# A nanobody against a DUF2023 domain

A surface that mixes nonpolar side chains with charges and exposed backbone poses a chemical problem: a binder must cover the greasy parts without stranding polar groups away from water. The target here, a DUF2023 domain-containing protein from Alphaproteobacteria, presented such a surface.

Target sequence: MDQTVGVSAGCLGVLPQYLYEFHKGVRHLFMLTLCPGDAARAQARLEQDSIPCYLHAAGTSKTNLFFGRPACIETVRRIVTKPLCCLTPEEDFILGTLLGYDREQQCLRFLAMHQTGRPVAIRAAAH

Starting nanobody sequence: QVQLVESGGGLVQAGGSLRLSCAASGAISILFLMTWFRQAPGKEREFVAAVDLDSGITTYLPSVKGRFTISRDNAKNTVYLQMSSLKPEDTAVYYCGGAKENPSGSYRPDLYWGQGTQVTVSS

Co-folded model of the target and the binder:
Amino acid sequence: MDQTVGVSAGCLGVLPQYLYEFHKGVRHLFMLTLCPGDAARAQARLEQDSIPCYLHAAGTSKTNLFFGRPACIETVRRIVTKPLCCLTPEEDFILGTLLGYDREQQCLRFLAMHQTGRPVAIRAAAH
Amino acid sequence: QVQLVESGGGLVQAGGSLRLSCAASGAISILFLMTWFRQAPGKEREFVAAVDLDSGITTYLPSVKGRFTISRDNAKNTVYLQMSSLKPEDTAVYYCGGAKENPSGSYRPDLYWGQGTQVTVSS
């Protein structure tokens, strides 16, 4: 699932493996969370190979770098216009599915997020 | 553990202004971002604004951009939402959120939420 967790999802060293997967057609959208300097280096490398990418600032210390097929990147540009923790359940589901996360886990996550966002008929305020 | 307490809600006339406050306490050094959401009756919770606690970079819901300003007071561990040119459509319970980095590398950080404060804009 989160196969990059053991190496750190923000590690620039995983880029060669992701590029291999991209060129093999196994996955069509990738995300790295990197410091701004490393994100700029990764972007330059991706541009050198004419691979579409999108940078989304995740604060001063982190940048989310997305890269992949053109349609996937255009989708990300439209969805990721706010911090990732602030995506709607639908946006979160689209992104997780495009990133190739386990589909059942994305469904479970979606249902949980929808359940907490629904109004409770008896209560006026959420707790 | 992080606790978030919103305040400053109330009843205001359309075109008016209101400032919401979110006081953070507890293990607040783990937070990298503070955010505001709102939820109107019968509607889904909606992102309103966020501020990165290190860079100060802000993000806004398009419909409130130019009318709302998120800011912080580092000395008091408090985040504000200055709301102006209020419309009846802004009526909602406003919630403060705080995000901490997820060490597992998931793209979605863990969020802490406050109890919310009611804002009512009358026409």

All structures and binding effects described here came from computational prediction, and none was measured in a laboratory. Residues are numbered sequentially along each chain, not by an antibody scheme.

At the start, the binder's CDR3 loop set Tyr107 among target Met31, Leu84, Leu95, Leu99 and Tyr101, with hydrogen bonds to target Asp92 and Gly96. Binder Leu33, Thr35, Phe37 and Phe47 covered target Pro83 and Cys86, while CDR2 reached target Thr60.

## CDR3 and the edge of CDR2

The first variant, Arg108Ile, ranked lower than the starting design. Binder Arg108 had formed a salt bridge with target Asp92 and a hydrogen bond to the backbone of target Cys85. Isoleucine's side chain can do neither, which probably explains the decline, although the variant could not be placed reliably on the target.

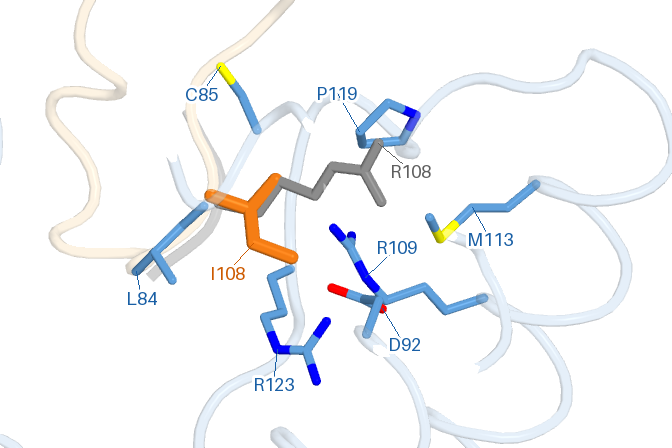
Arg108Ile near target Cys85, Asp92 and Arg109, with the old side chain gray, the new one orange and target residues blue. These views use one predicted model apiece and draw its polar contacts as dashes; some don't hold up in repeat predictions, and the text doesn't count them.

With Asp54Glu + Ile57Trp, the modelled interaction got stronger, and this became the best design so far. Binder Ile57 had made no consistent contact, whereas tryptophan lay along target Ala57, Ala58, Gly59 and Thr60 in a shifted pose. Binder residue 54 lost its contact with target Thr60. A broad ring plausibly suits a stretch of small residues, but neither replacement was tested alone.

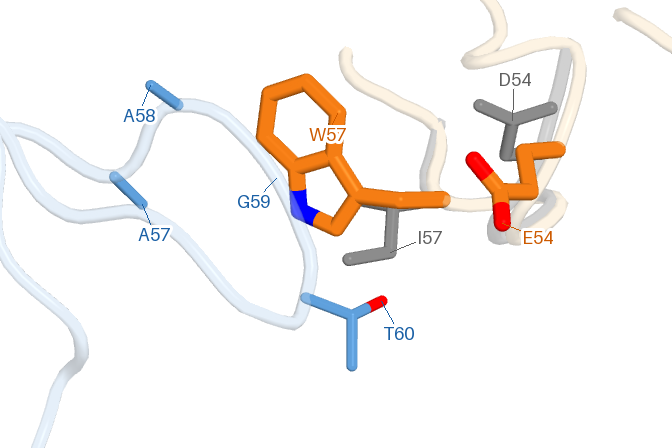
Asp54Glu + Ile57Trp beside target Ala57 to Thr60, with the old binder laid onto the new pose.

## Around target Cys85, Pro83 and Thr60

Pro109Leu was predicted to diminish binding. Leucine touched target Cys85 as proline had, but the binder moved, and its Arg108 traded hydrogen bonds to the backbone of target Cys85 and Leu87 for one to Gln106. The contact at the replaced position did not itself explain the decline.

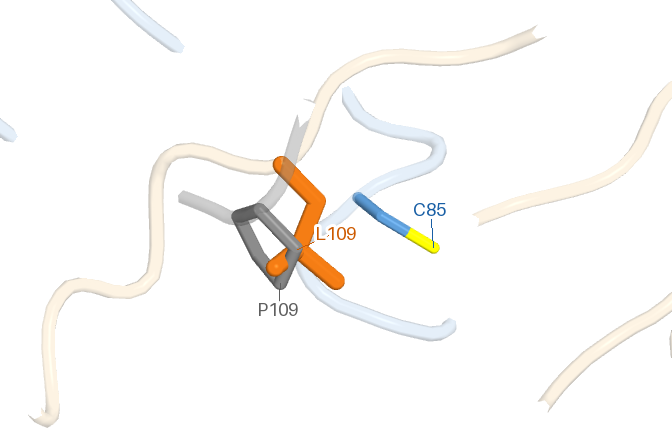
Pro109Leu next to target Cys85.

Predicted affinity was far lower for Ala50Gly. Binder Ala50 had only grazed target Pro83, yet without its methyl group no dependable arrangement of the complex emerged. So light a contact hardly accounts for the loss; glycine may instead have loosened the strand that supports CDR2.

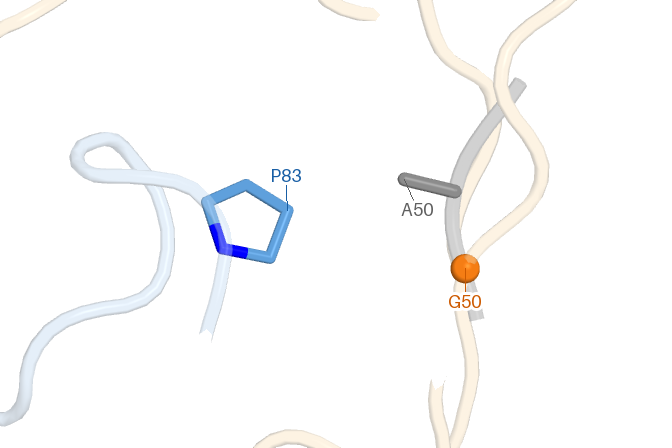
Ala50Gly near target Pro83.

Ser55Asp left the ranking about the same. Binder Ser55 had brushed target Thr60, and aspartate formed a hydrogen bond to it. Meanwhile, binder Arg108 again exchanged its bonds to target Cys85 and Leu87 for one to Gln106. Gains and losses may have cancelled, and the replacement was not kept.

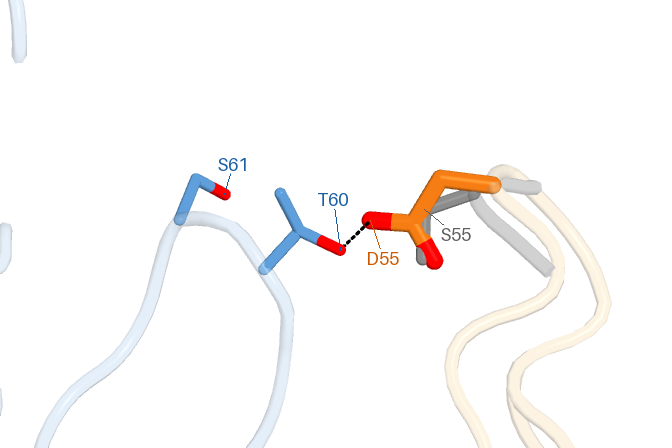
Ser55Asp beside target Thr60 and Ser61.

Thr35Ile + Pro109Ile had an essentially neutral predicted effect and was not carried forward. Binder residue 35 still met target Cys86, and binder residue 109 still met target Cys85, both reasonable partners for nonpolar isoleucine. Binder Tyr107 gained contact with target Met31 but lost its hydrogen bond to the Asp92 backbone. Proline was therefore replaceable, at least in this combination.

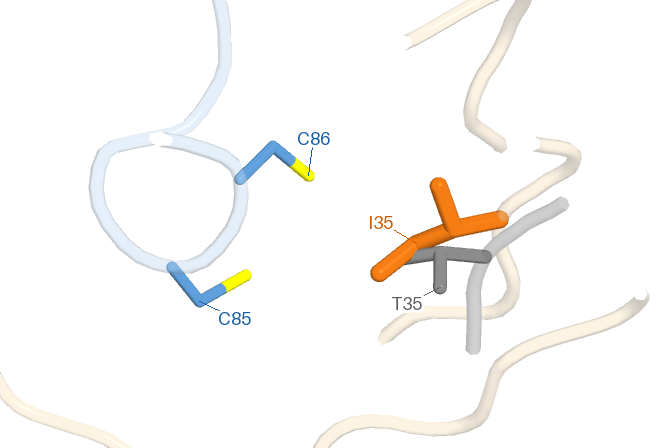
Thr35Ile near target Cys85 and Cys86.

## The tip of CDR3

Ser106Asp was predicted to boost binding greatly, and it joined Asp54Glu + Ile57Trp in the best design so far. Binder Ser106 had hydrogen-bonded to target Arg109; aspartate made a salt bridge with it and also touched target Ile122. As the pose adjusted, the backbone of binder Gly105 gained a hydrogen bond to target Tyr101, and binder Ser55 gained one to target Thr60. A negative charge probably suited this spot because target Arg109 and binder Arg108 brought positive charges close together.

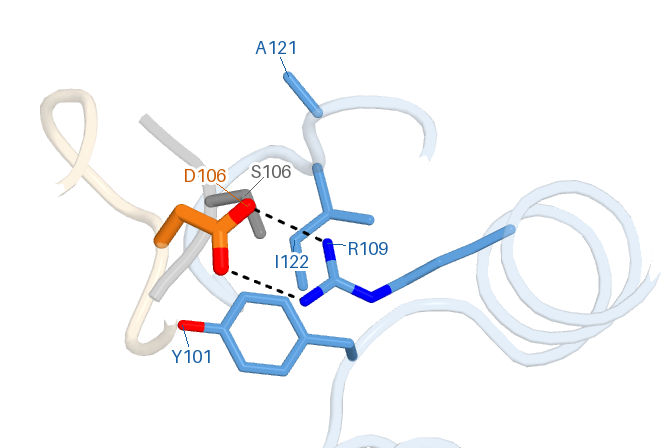
Ser106Asp among target Tyr101, Arg109, Ala121 and Ile122.

Gly105Leu made the modelled interaction much weaker. The backbone hydrogen bond to target Tyr101 disappeared, and leucine found no lasting partner. Binder Asp106 also parted from target Ile122, and binder Tyr107 from target Gly96. Glycine can adopt backbone angles that other residues resist, so the loop may have needed that freedom.

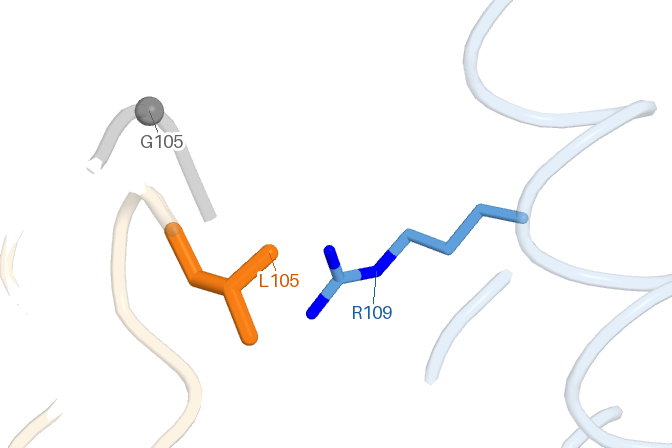
Gly105Leu and target Arg109, with the old binder laid onto the new pose.

The variant Ser55Thr + Tyr107Asn ranked far lower. Binder Tyr107 had filled a largely nonpolar pocket while hydrogen-bonding to target Asp92 and Gly96, whereas the smaller asparagine only skimmed target Met31, Thr33 and Leu84. Binder Thr55 stayed against target Thr60 without serine's hydrogen bond, and binder Asp106 lost its salt bridge. Removing the aromatic ring seems the likelier cause, though the pairing prevents a firm assignment.

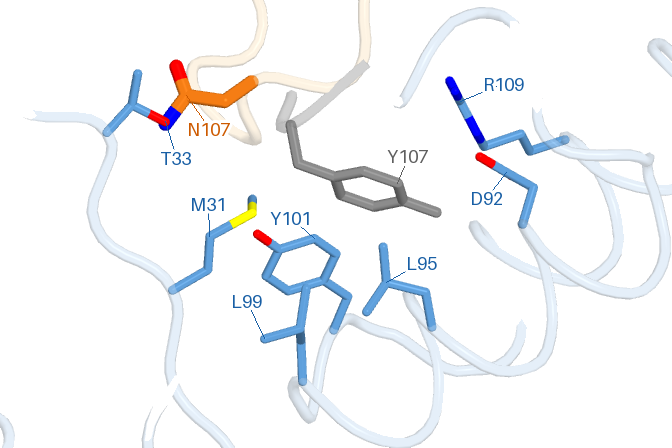
Tyr107Asn with target Met31, Thr33, Asp92, Leu95, Leu99 and Tyr101.

For Gly105Ser + Leu111Val, the predicted effect was strongly negative. Valine preserved the contact with target Cys85, but serine lacked glycine's backbone bond to target Tyr101. Binder Asp106 and Tyr107 both drew away from target Ile122. This suggested a displaced loop tip, to which either replacement could have contributed.

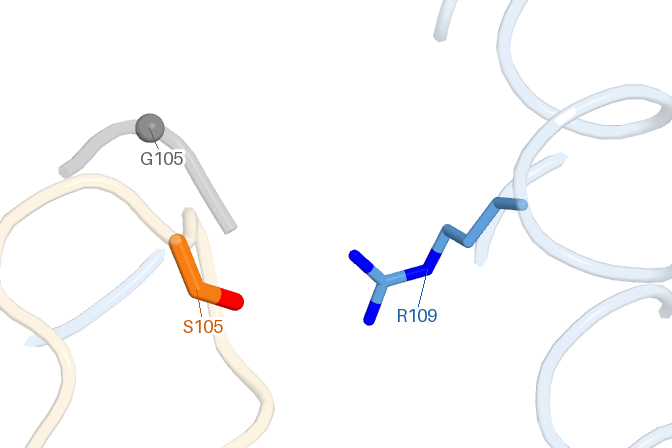
Gly105Ser and target Arg109, with the old binder laid onto the new pose.

## Across CDR1, CDR2 and CDR3

Leu33Arg + Ser55Asp lowered predicted affinity sharply. Binder Leu33 had rested against the nonpolar ring of target Pro83, while arginine instead hydrogen-bonded to the backbone of target Ala58. Binder Asp55 kept a hydrogen bond to target Thr60, but binder Gly105 and Asp106 lost their links to target Tyr101, Arg109 and Ile122. Because Ser55Asp had been neutral in an earlier background, suspicion fell mainly on the arginine.

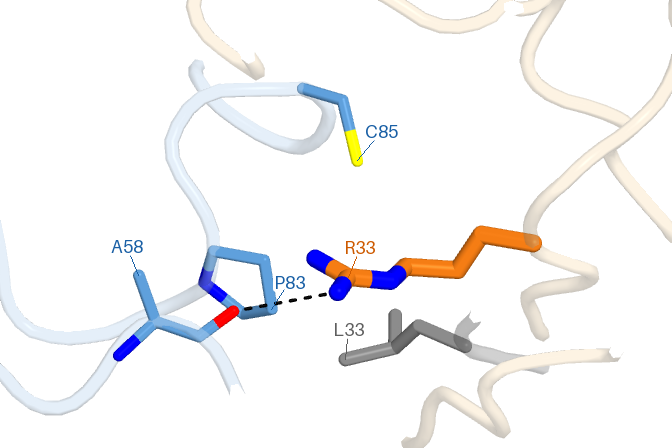
Leu33Arg near target Ala58, Pro83 and Cys85.

Gly105Ser alone ranked far lower than the best design so far. Serine made only a glancing contact with target Gln3, the backbone bond to target Tyr101 vanished, and binder Tyr107 lost its hydrogen bonds to target Asp92. This replacement thus did not need Leu111Val to cause a large decline. With small serine faring poorly like bulky leucine, a need for glycine's backbone shape became more plausible.

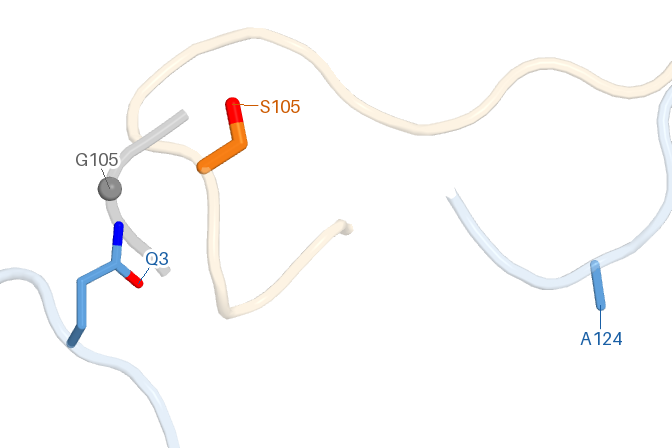
Gly105Ser with target Gln3 and Ala124.

With Ile28Thr, the modelled interaction got far weaker. Neither residue at this CDR1 position touched the target consistently, so direct contacts offered no explanation. The pose nevertheless changed, breaking the hydrogen bonds from binder Ser55 to target Thr60 and from binder Gly105 to target Tyr101. Isoleucine may have braced the binder's loops from within.

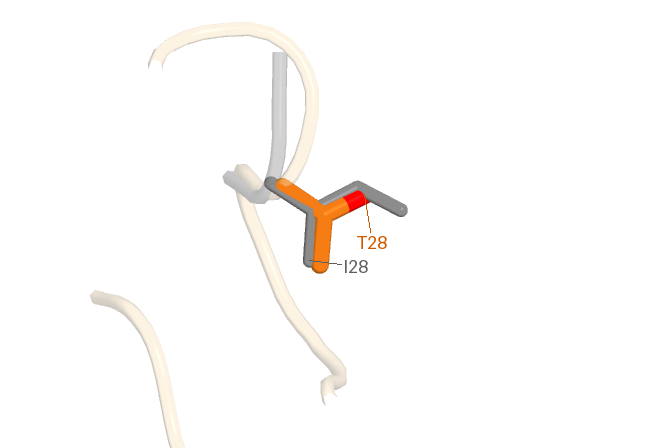
Ile28Thr, with the old binder laid onto the new pose and no target residue close enough to draw.

Ala99Leu was predicted to diminish binding severely. Binder Ala99, at the base of CDR3, had lightly touched target Cys85, and the variant's placement was too uncertain to read new contacts. Leucine may have overcrowded a space suited to a methyl group.

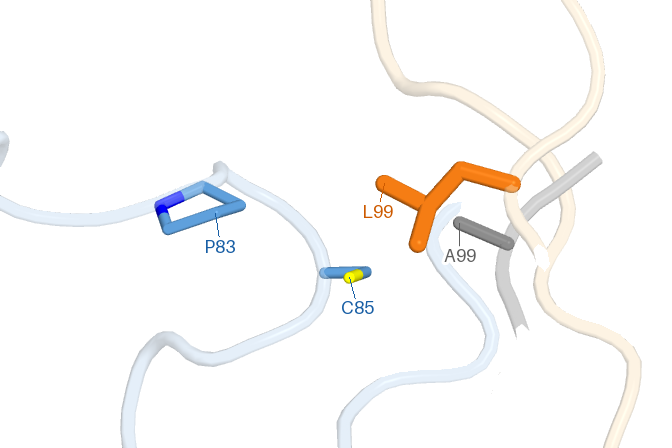
Ala99Leu near target Pro83 and Cys85.

Predicted affinity was much lower with Asp106Ala + Leu111Lys. Alanine removed the charge that had paired with target Arg109, while lysine put a charge where binder Leu111 had covered target Cys85. Either could have been costly, but the variant gave no trustworthy pose, and their effects could not be separated.

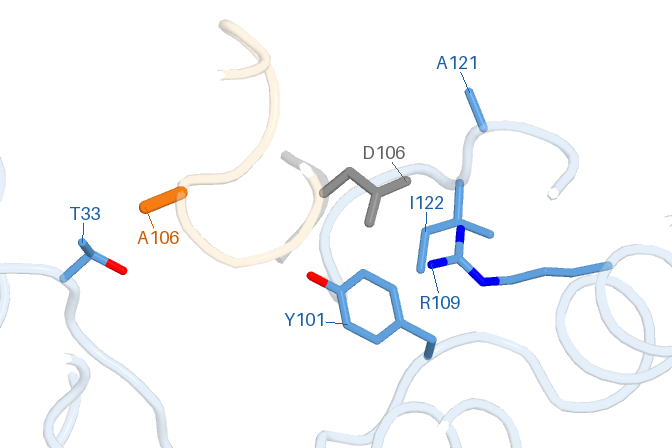
Asp106Ala near target Tyr101, Arg109 and Ile122, with the variant laid onto the earlier design's pose.

## The whole interface

The best design overall carried Asp54Glu + Ile57Trp + Ser106Asp. It ranked far higher than the start, and its interface was predicted with moderate confidence.

Final sequence: QVQLVESGGGLVQAGGSLRLSCAASGAISILFLMTWFRQAPGKEREFVAAVDLESGWTTYLPSVKGRFTISRDNAKNTVYLQMSSLKPEDTAVYYCGGAKENPSGDYRPDLYWGQGTQVTVSS

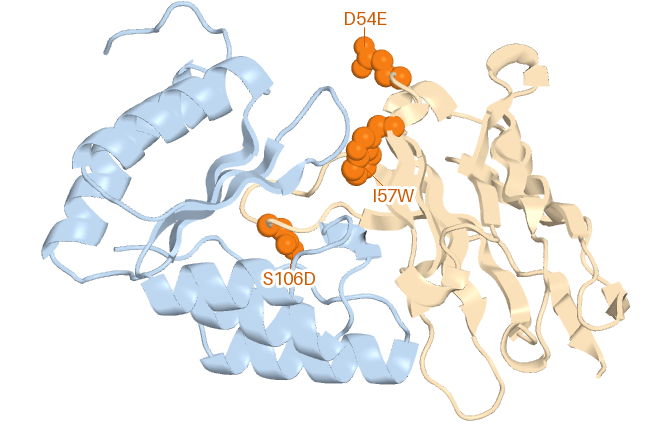
The final complex, with the target pale blue, the binder pale orange and the side chains that differ from the start as orange spheres.

The predictions favored a binder with a closely fitted CDR3 tip: glycine at 105, aspartate at 106 facing target Arg109, tyrosine at 107 in the nonpolar pocket, and arginine at 108 engaging target Asp92 and nearby backbone. They also favored uncharged, mostly nonpolar cover over target Pro83, Cys85 and Cys86, and binder Trp57, tested only together with Glu54, against target Ala57 and Gly59.

The predictions argued against adding a side chain at binder position 105, removing the arginine at 108, shrinking binder Ala50, enlarging binder Ala99 or making binder Ile28 polar. Less certainly, since the evidence came from paired replacements, they argued against losing the ring at binder position 107 or placing positive charges at 33 and 111.